The binder in this story covers a pocket and its rim on a nuclear transport factor 2 family protein from Bacteroidota. Aromatic and aliphatic side chains from the target's helices and strands line the pocket, with polar groups scattered among them and along the surrounding loops.

The target: MKSTENEKLVKTYFEHFNNHDWKKMAEMYTETADFKDPSLGVGIVKQTQQQTSKKYSELNKIFPDLKDEVKAVYPSGDNHIVVEFISTGTAPDNSKFELPICTIFTIKNGKITKDFTYYDNFEE

The starting binder, a 67-residue minibinder: QLFAYIYILYLYLKRQVRKMKNKEEAKEIAEMLEKAKSLFRNASGDAAKKVDKGFNILLEALKKVEQ

Computed backbone of the complex, before any changes:
Amino acid sequence: MKSTENEKLVKTYFEHFNNHDWKKMAEMYTETADFKDPSLGVGIVKQTQQQTSKKYSELNKIFPDLKDEVKAVYPSGDNHIVVEFISTGTAPDNSKFELPICTIFTIKNGKITKDFTYYDNFEE
Amino acid sequence: QLFAYIYILYLYLKRQVRKMKNKEEAKEIAEMLEKAKSLFRNASGDAAKKVDKGFNILLEALKKVEQ
């Protein structure tokens, strides 16, 4: 897949995310995809499309205004694209959060197979 | 980034436990903590284990207040 196609895929992904269309967003992954995140430690978690969609739907009930603002997109070859974005939302006590995130997507055959996310630690 | 949002929810709830003043708030916080823990289901690794222990510690403390 050409790098321009991967950029379009990422644009569509974040459009679905920001429309809170969790089913359409989750369908952009392979049926089971690999996830990494600092909160998971060194391990990789495998999730189905349904698990991803359901978990975001439940999170959206708690944070109704979840939003990702893409800051930069860096395609790398045919199978990787790095995205810098700011994740924001409002907690039930009206406090707001803002988290700069770097995610490396691995893309094969027009689907996301890996979603490896990196950010700095929060302080409590 | 899914797990980042779940971790943000955990940190938010941890702060709410420190700020709670009564049984009603404790019950509301406990319900959200059970939800957050369920969203972390299938997570593994050392950092995930630390977060899971944190959920359990907070839930146990809140159950005593609810009674």

The binder has three helices, and the first makes most of the contacts. Every structure here is computed, as is every call on whether a change helps, hurts or preserves binding; nothing is measured. Each mutant is built on and compared with the best design so far, the reference.

The binder's Phe3 rests against the target's Phe35, Asp37, Leu40, Val45 and Gln47, and its Leu39 against Lys55, Glu58 and Leu59. Is binding predicted to improve with Phe3Thr and Leu39Ala? No, it comes out far worse. The mutant has no reliable placement on the target, so there are no new contacts to read. Shrinking two hydrophobic side chains probably removes too much packing.

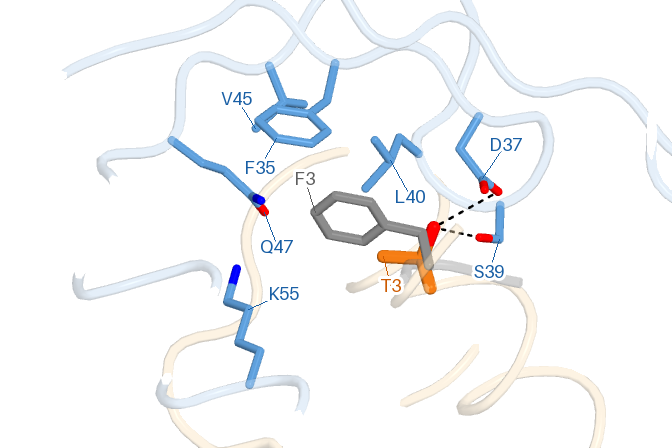
Phe3Thr near the target's Phe35, Leu40 and Val45, with the old side chain gray, the new one orange and target residues blue. These views use one predicted model apiece and draw its polar contacts as dashes; the text follows the consensus of the predictions, so the two can differ.

The binder's Tyr5 sits among the target's Phe17, Tyr56, Leu59, Leu66 and Phe97, hydrogen bonding to Asp68 and Ser87; Glu66, in a binder loop, has no lasting contact. Is a mutant with Tyr5Leu and Glu66Ile worth synthesizing for tighter binding? Likely yes: it is predicted to bind better and becomes the reference. Leu5 keeps Tyr56, Leu59, Leu66 and Phe97 but gives up the hydrogen bonds, while Ile66 stays off the target. A smaller, nonpolar side chain may fit this oily pocket more comfortably.

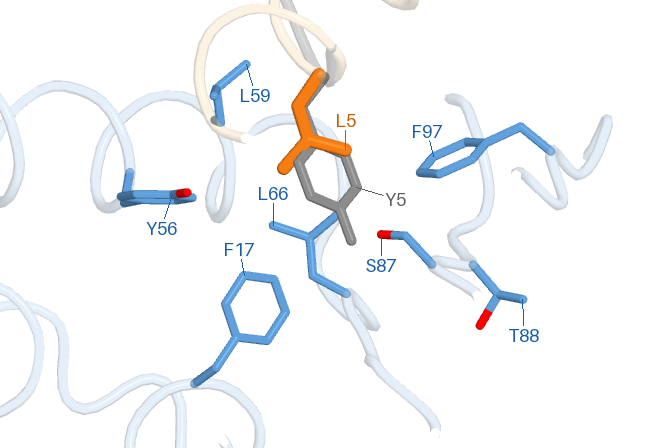
Tyr5Leu among the target's Phe17, Tyr56, Leu66 and Phe97.

The binder's Leu11 lies on the target's Phe122 and Glu124, and its Leu39 makes a backbone hydrogen bond to Lys55. What is the computed verdict on Leu11Asn with Leu39Ile: tighter, looser or the same? Looser. Polar Asn11 only grazes Phe122, and Ile39 keeps its packing partners but not the hydrogen bond. Either loss could be responsible.

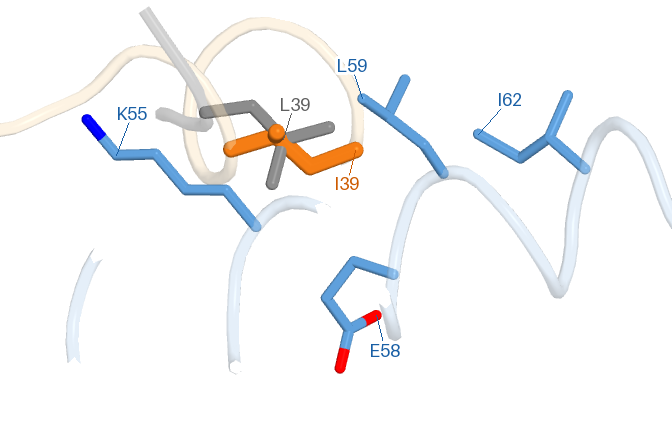
Leu39Ile beside the target's Lys55, Glu58 and Leu59.

Do Phe3Thr and Leu11Trp, replacing the binder's contacts with the target's Phe35 patch and Phe122, improve modelled binding? No, it is much worse. Thr3 retains only Asp37 and Leu40, and Trp11 trades Phe122 for Glu123. Threonine looks too short to span its patch, though tryptophan may share the blame.

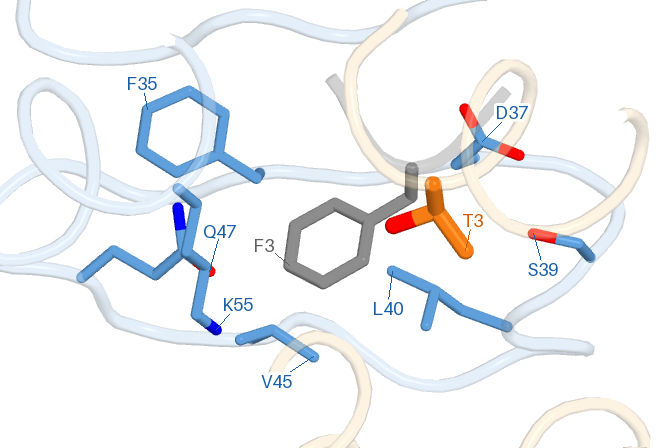
Phe3Thr with the target's Phe35, Asp37, Leu40 and Val45.

The binder's Gln1 nestles against the target's Phe17, Tyr56 and Phe85 and hydrogen bonds to Asp68, Ser87 and Thr117. Would Gln1Glu be worth making alongside Leu11Pro, at the Phe122 contact? No, predicted binding falls sharply. Glu1 puts a negative charge beside Asp68, and Pro11 loses touch with the target. Charge repulsion and a proline-strained helix are both plausible causes.

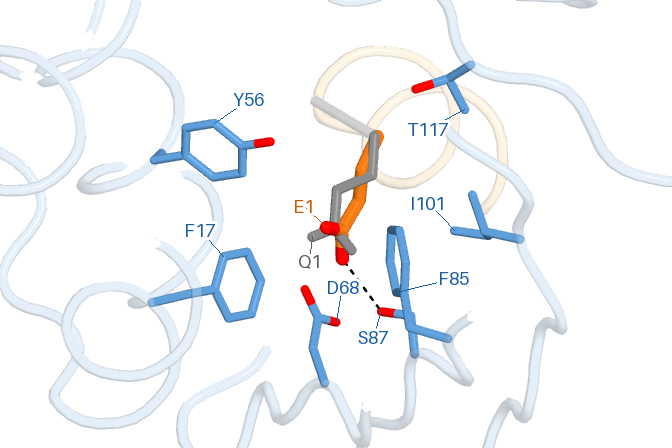
Gln1Glu near the target's Asp68, Ser87 and Thr117.

The binder's Leu2 touches the target's Thr52, Lys55 and Tyr56. Is Leu2Phe, with Leu11His at the Phe122 contact, expected to be tighter, looser or the same? Looser. Phe2 exchanges Thr52 for Leu59, and His11 makes no steady contact. The binder's Leu5 and Ile6 also lose packing, suggesting that the larger ring disturbs its neighbors.

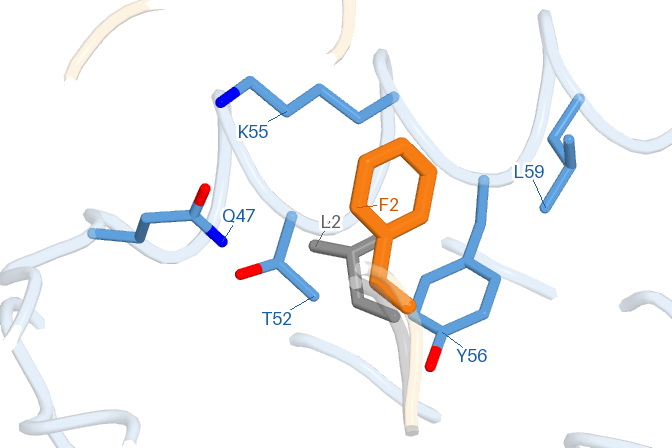
Leu2Phe beside the target's Thr52, Lys55, Tyr56 and Leu59.

The binder's Gln1 bonds to the target's Asp68, its Phe3 covers Phe35, and its Ala47 brushes Leu40 and Gly41. Do Gln1Leu, Phe3Lys and Ala47Tyr give better predicted binding? No, far worse, with no dependable bound structure. Leucine cannot make glutamine's side-chain hydrogen bonds and lysine brings charge to a largely nonpolar patch, but the three effects cannot be separated.

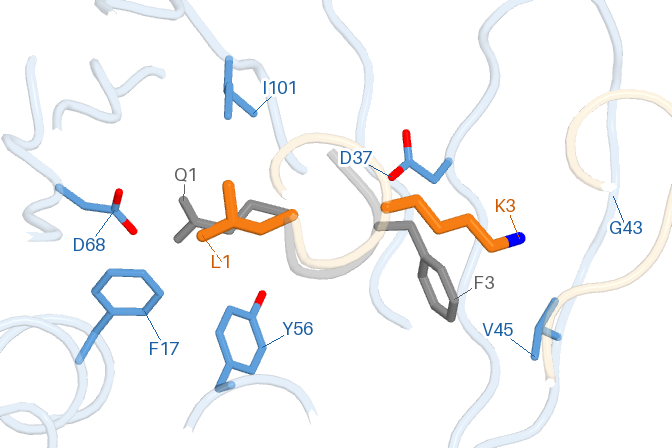
Gln1Leu and Phe3Lys with the target's Phe17, Asp37, Val45 and Asp68.

The binder's Leu9 leans on the target's Ile62 and Phe63, its Ala47 skims Leu40, and its Leu62 has no regular partner. Does Leu9Lys with Ala47Gly and Leu62Ala merit synthesis? Probably so: predicted binding improves, and all three changes enter the reference. Lys9 reaches Leu59 as well, while Gly47 and Ala62 make little or no contact. Elsewhere, the binder's Leu5 gains Phe17, Ile8 gains Phe63 and Val51 gains Val45, although Lys35 loses its salt bridge to Glu58. The benefit may come from the binder settling differently.

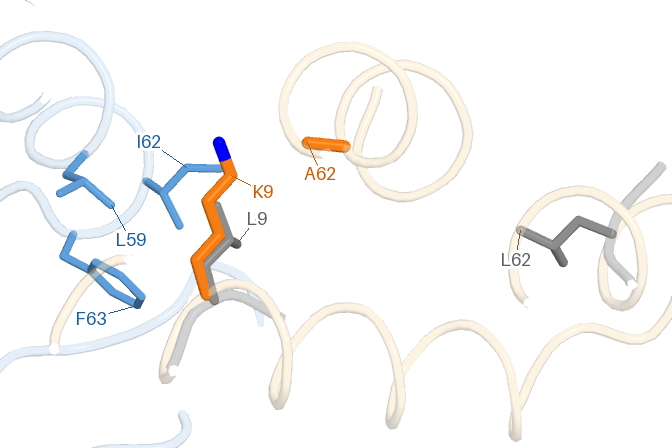
Leu9Lys and Leu62Ala, with the target's Leu59, Ile62 and Phe63.

The binder's Ala4 touches the target's Tyr119 and bonds through its backbone to Asp37; its Arg41 bonds to the backbone of Pro38. How does the prediction go for Ala4Ile with Arg41Glu: tighter, looser or level? Looser. Ile4 adds Leu99 and Phe122, but the binder's Leu5 comes away from Phe17 and Tyr56, and Glu41 loses contact. Extra bulk may wedge the helix out of place.

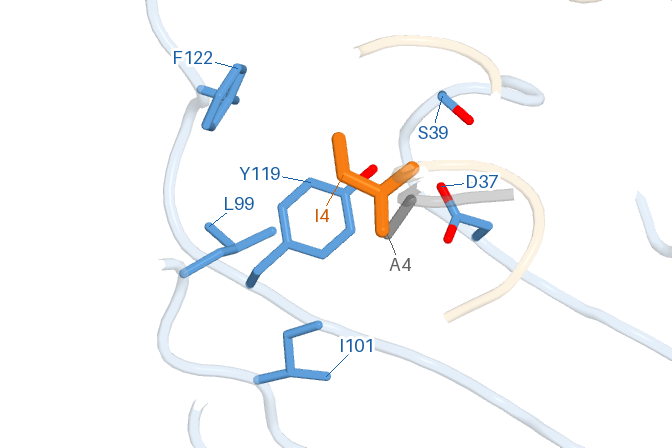
Ala4Ile among the target's Asp37, Leu99, Tyr119 and Phe122.

The binder's Leu2 meets the target's Tyr56, its Tyr12 covers Ala91, Pro92 and Asp93, and its Phe55 lies on Lys55 and Glu58. Is modelled binding better with Leu2Ile, Tyr12Leu and Phe55Tyr? No, it is far worse. Ile2 keeps its partners and adds Leu59, but Leu12 abandons Pro92 and Asp93 for Phe63, and Tyr55 retains only Glu58. Losing the ring against the target's loop is one reasonable suspect.

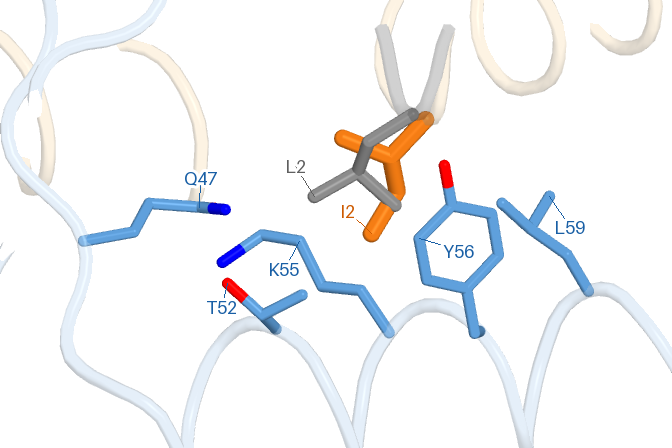
Leu2Ile with the target's Thr52, Lys55, Tyr56 and Leu59.

The binder's Ala4 sits by the target's Tyr119, and its Phe40 on the target's Leu40. Is Ala4Ile with Phe40Leu a good candidate to make? No, it is expected to bind much worse. The new leucine hardly reaches the target. Ile4 again gains Leu99 and Phe122 while the binder's Leu5 loses Phe17, which strengthens the case for crowding.

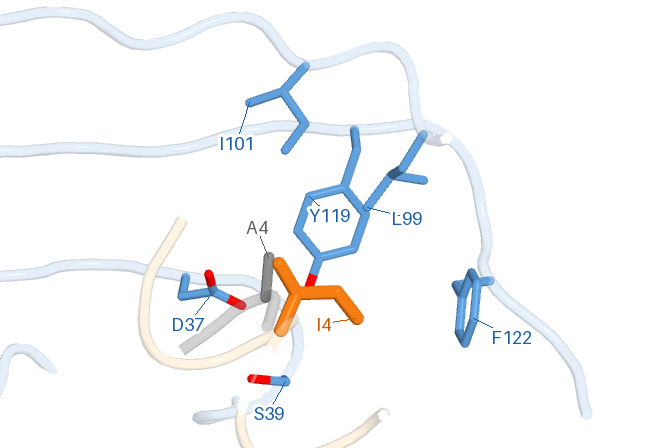
Ala4Ile beside the target's Leu99, Tyr119 and Phe122.

The binder's Lys9 lies across the target's Leu59, Ile62 and Phe63, and its Ala48 lightly touches the stretch around Gln47. What is the computed call on Lys9Leu with Ala48Ser? Tighter, and this mutant becomes the reference. Leu9 holds the same partners, Ser48 remains marginal, and the binder's Phe55 picks up Leu59. An uncharged side chain plausibly suits this hydrophobic patch, which hints that lysine was not the source of the earlier gain.

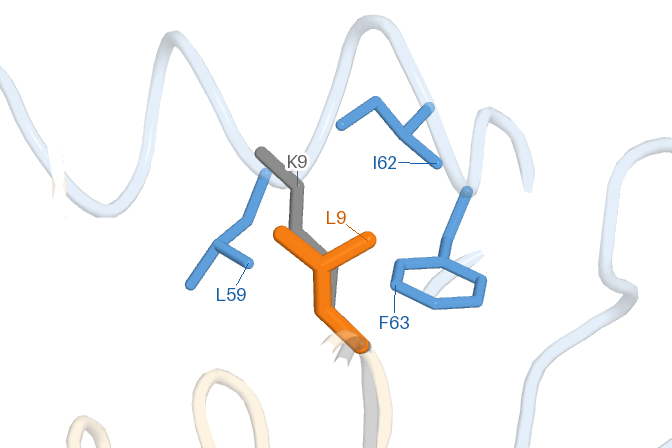
Lys9Leu against the target's Leu59, Ile62 and Phe63.

The binder's Arg41 now only brushes the target's Ser39 and Leu40, and its Ala61 is off the interface. Do Arg41Gln and Ala61Val raise predicted affinity? No, it stays about the same, so the reference stands. Gln41 is just as peripheral and Val61 makes no steady contact, so probably little is at stake.

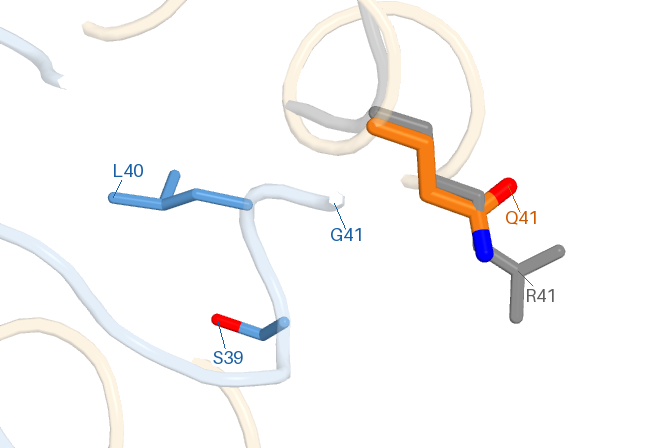
Arg41Gln near the target's Ser39, Leu40 and Gly41.

The binder's Phe3 contacts the target's Phe35, Asp37, Leu40 and Gln47, while its Asp52 bonds to Gln51 and forms a salt bridge with Lys55. Is Phe3Met with Asp52Glu worth synthesizing? Probably not; modelled binding looks unchanged. Glu52 preserves the salt bridge. Met3 keeps only Asp37 and Leu40, just as threonine did, so contacts alone do not explain the difference; its longer, greasier chain may fill the space better.

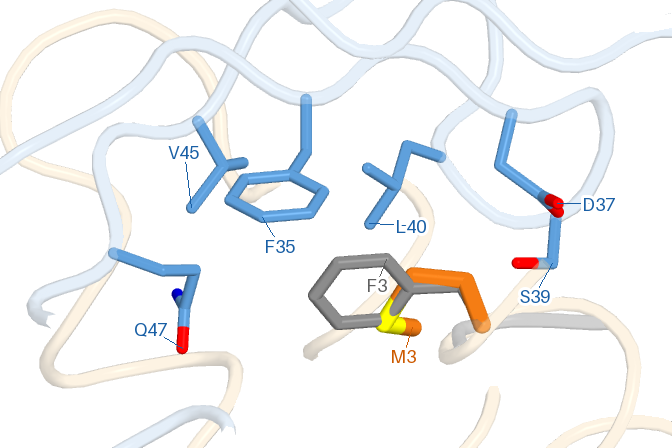
Phe3Met with the target's Phe35, Asp37, Leu40 and Gln47.

In the binder's loops, Ser44 grazes the target's Gly43 and Ile44, and Ile66 now touches Pro92. Are Ser44Asn and Ile66Thr predicted to tighten, loosen or preserve binding? They preserve it. Asn44 settles on Gly43 and Thr66 lets go of Pro92, edge contacts that apparently matter little or cancel.

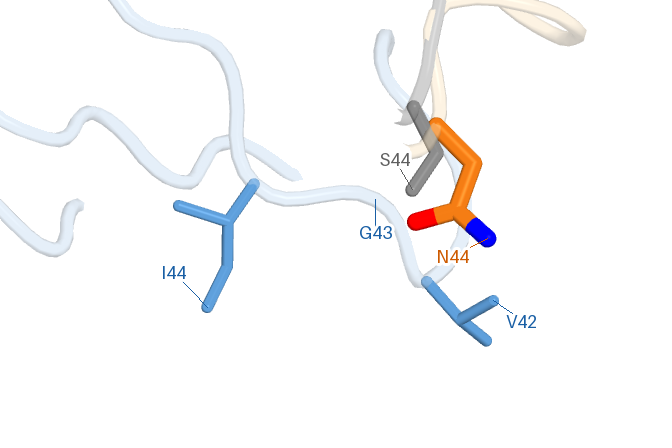
Ser44Asn beside the target's Gly43 and Ile44.

The binder's Leu5 fills the pocket by the target's Phe17, Tyr56, Leu66 and Phe97, and its Ile8 touches Phe63, Phe97, Leu99 and Phe122. Does computed binding improve with Leu5Ile and Ile8Ser? No, it is about the same. Ile5 swaps Tyr56 for Leu59 and Phe63, while Ser8 keeps only Phe97. Ile5 and the binder's Tyr7, which gains Phe122, may compensate.

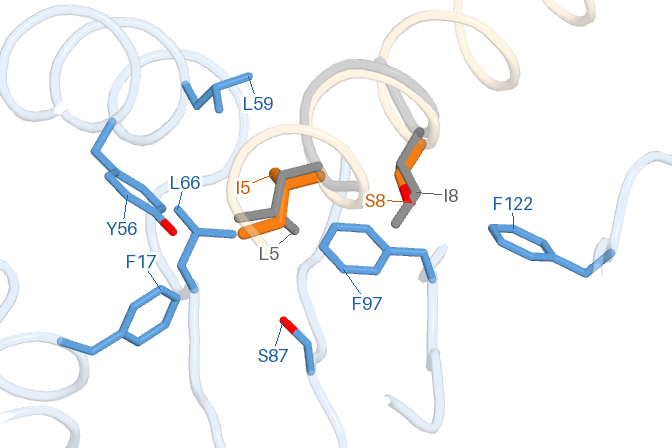
Leu5Ile and Ile8Ser among the target's Phe17, Leu59, Phe97 and Phe122.

The binder's Gln16 hydrogen bonds to the target's Asp93, and its Phe55 rests on Lys55, Glu58 and Leu59. Would Gln16Glu with Phe55Met repay synthesis? Probably not, as predicted binding holds level. Glu16 brings like charge near Asp93, and Met55 drops Glu58. A new salt bridge from the binder's Lys14 to Glu124 may offset the cost.

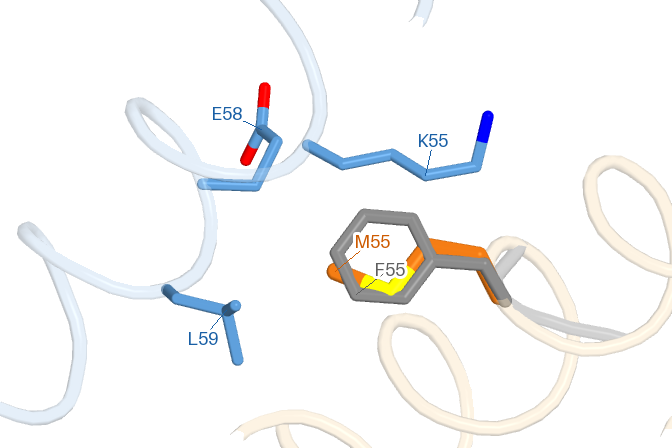
Phe55Met against the target's Lys55, Glu58 and Leu59.

The binder's Leu5 occupies the pocket by the target's Phe17 and Phe97, and its Ser48 skims Lys46, Gln47 and Gln51. What is the modelled verdict on Leu5Tyr with Ser48Ala? Much looser. Tyr5 regains its hydrogen bonds to Asp68 and Ser87, and Ala48 scarcely touches the target. The binder shifts, however: its Gln1 loses Tyr56, Leu2 loses Thr52 and Ile8 loses Phe63. Tyrosine's bulk may cost more than its hydrogen bonds return.

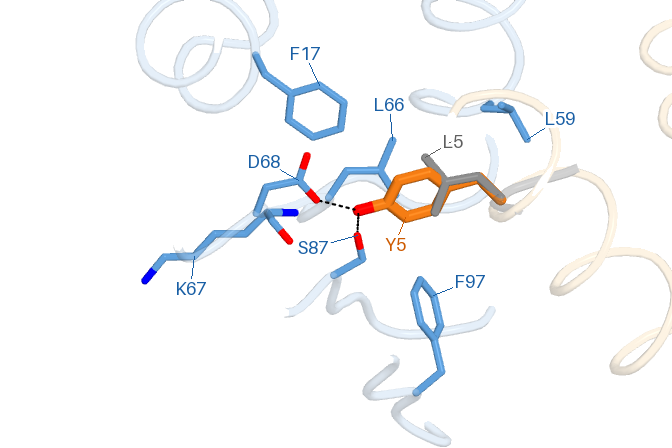
Leu5Tyr with the target's Phe17, Asp68, Ser87 and Phe97.

The binder's Leu9 covers the target's Leu59, Ile62 and Phe63, and its Val51 meets Val45. Is the binder expected to do better with Leu9Phe and Val51Ala? No, about the same. Phe9 keeps the same partners, suggesting room for a ring. Ala51 makes only glancing contact, perhaps balanced by the binder's Phe3 reaching Val45.

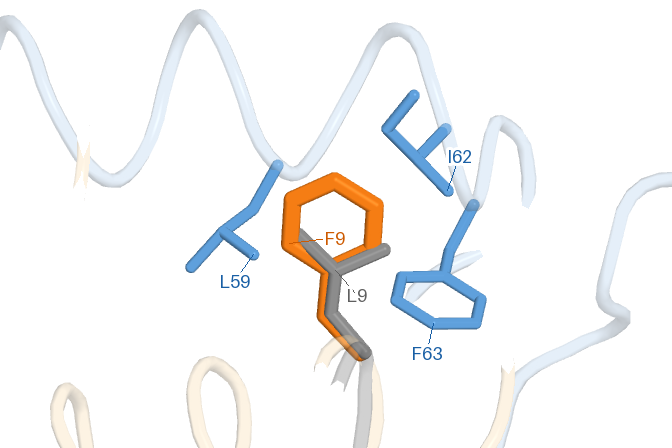
Leu9Phe against the target's Leu59, Ile62 and Phe63.

The best design overall is the reference made by Lys9Leu and Ala48Ser. It differs from the start by Tyr5Leu, Ala47Gly, Ala48Ser, Leu62Ala and Glu66Ile, and is predicted to bind far better, with a confidently modelled interface.

Its sequence: QLFALIYILYLYLKRQVRKMKNKEEAKEIAEMLEKAKSLFRNASGDGSKKVDKGFNILLEAAKKVIQ

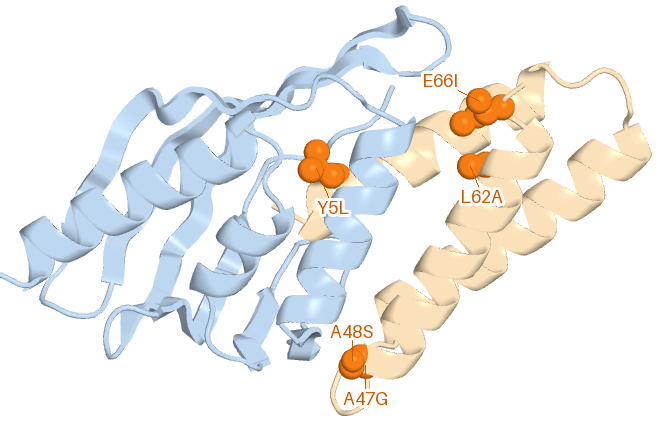
The whole final complex, with the target pale blue, the binder pale orange and side chains that differ from the start as orange spheres.

So what does this target want? Since the changes came in groups, each preference is an inference, but the predictions favor a binder anchored by the start of its first helix. That means glutamine at position 1 to bond with the target's Asp68 and Ser87, leucine at 2 against Tyr56, phenylalanine or methionine at 3 by Leu40, a small alanine at 4, and leucine or isoleucine at 5 in the pocket by Phe17 and Phe97. Further along, they favor leucine or phenylalanine at 9 against Ile62 and Phe63, leucine at 11 on Phe122, and tyrosine at 12 over Pro92. Binder positions 8, 16, 44, 61 and 66 appear more forgiving.

The predictions argue against an acid or a purely nonpolar side chain at binder position 1, threonine or lysine at 3, extra bulk at 4 and tyrosine at 5. In these models, an added contact seems to be worth little if it unseats the helix.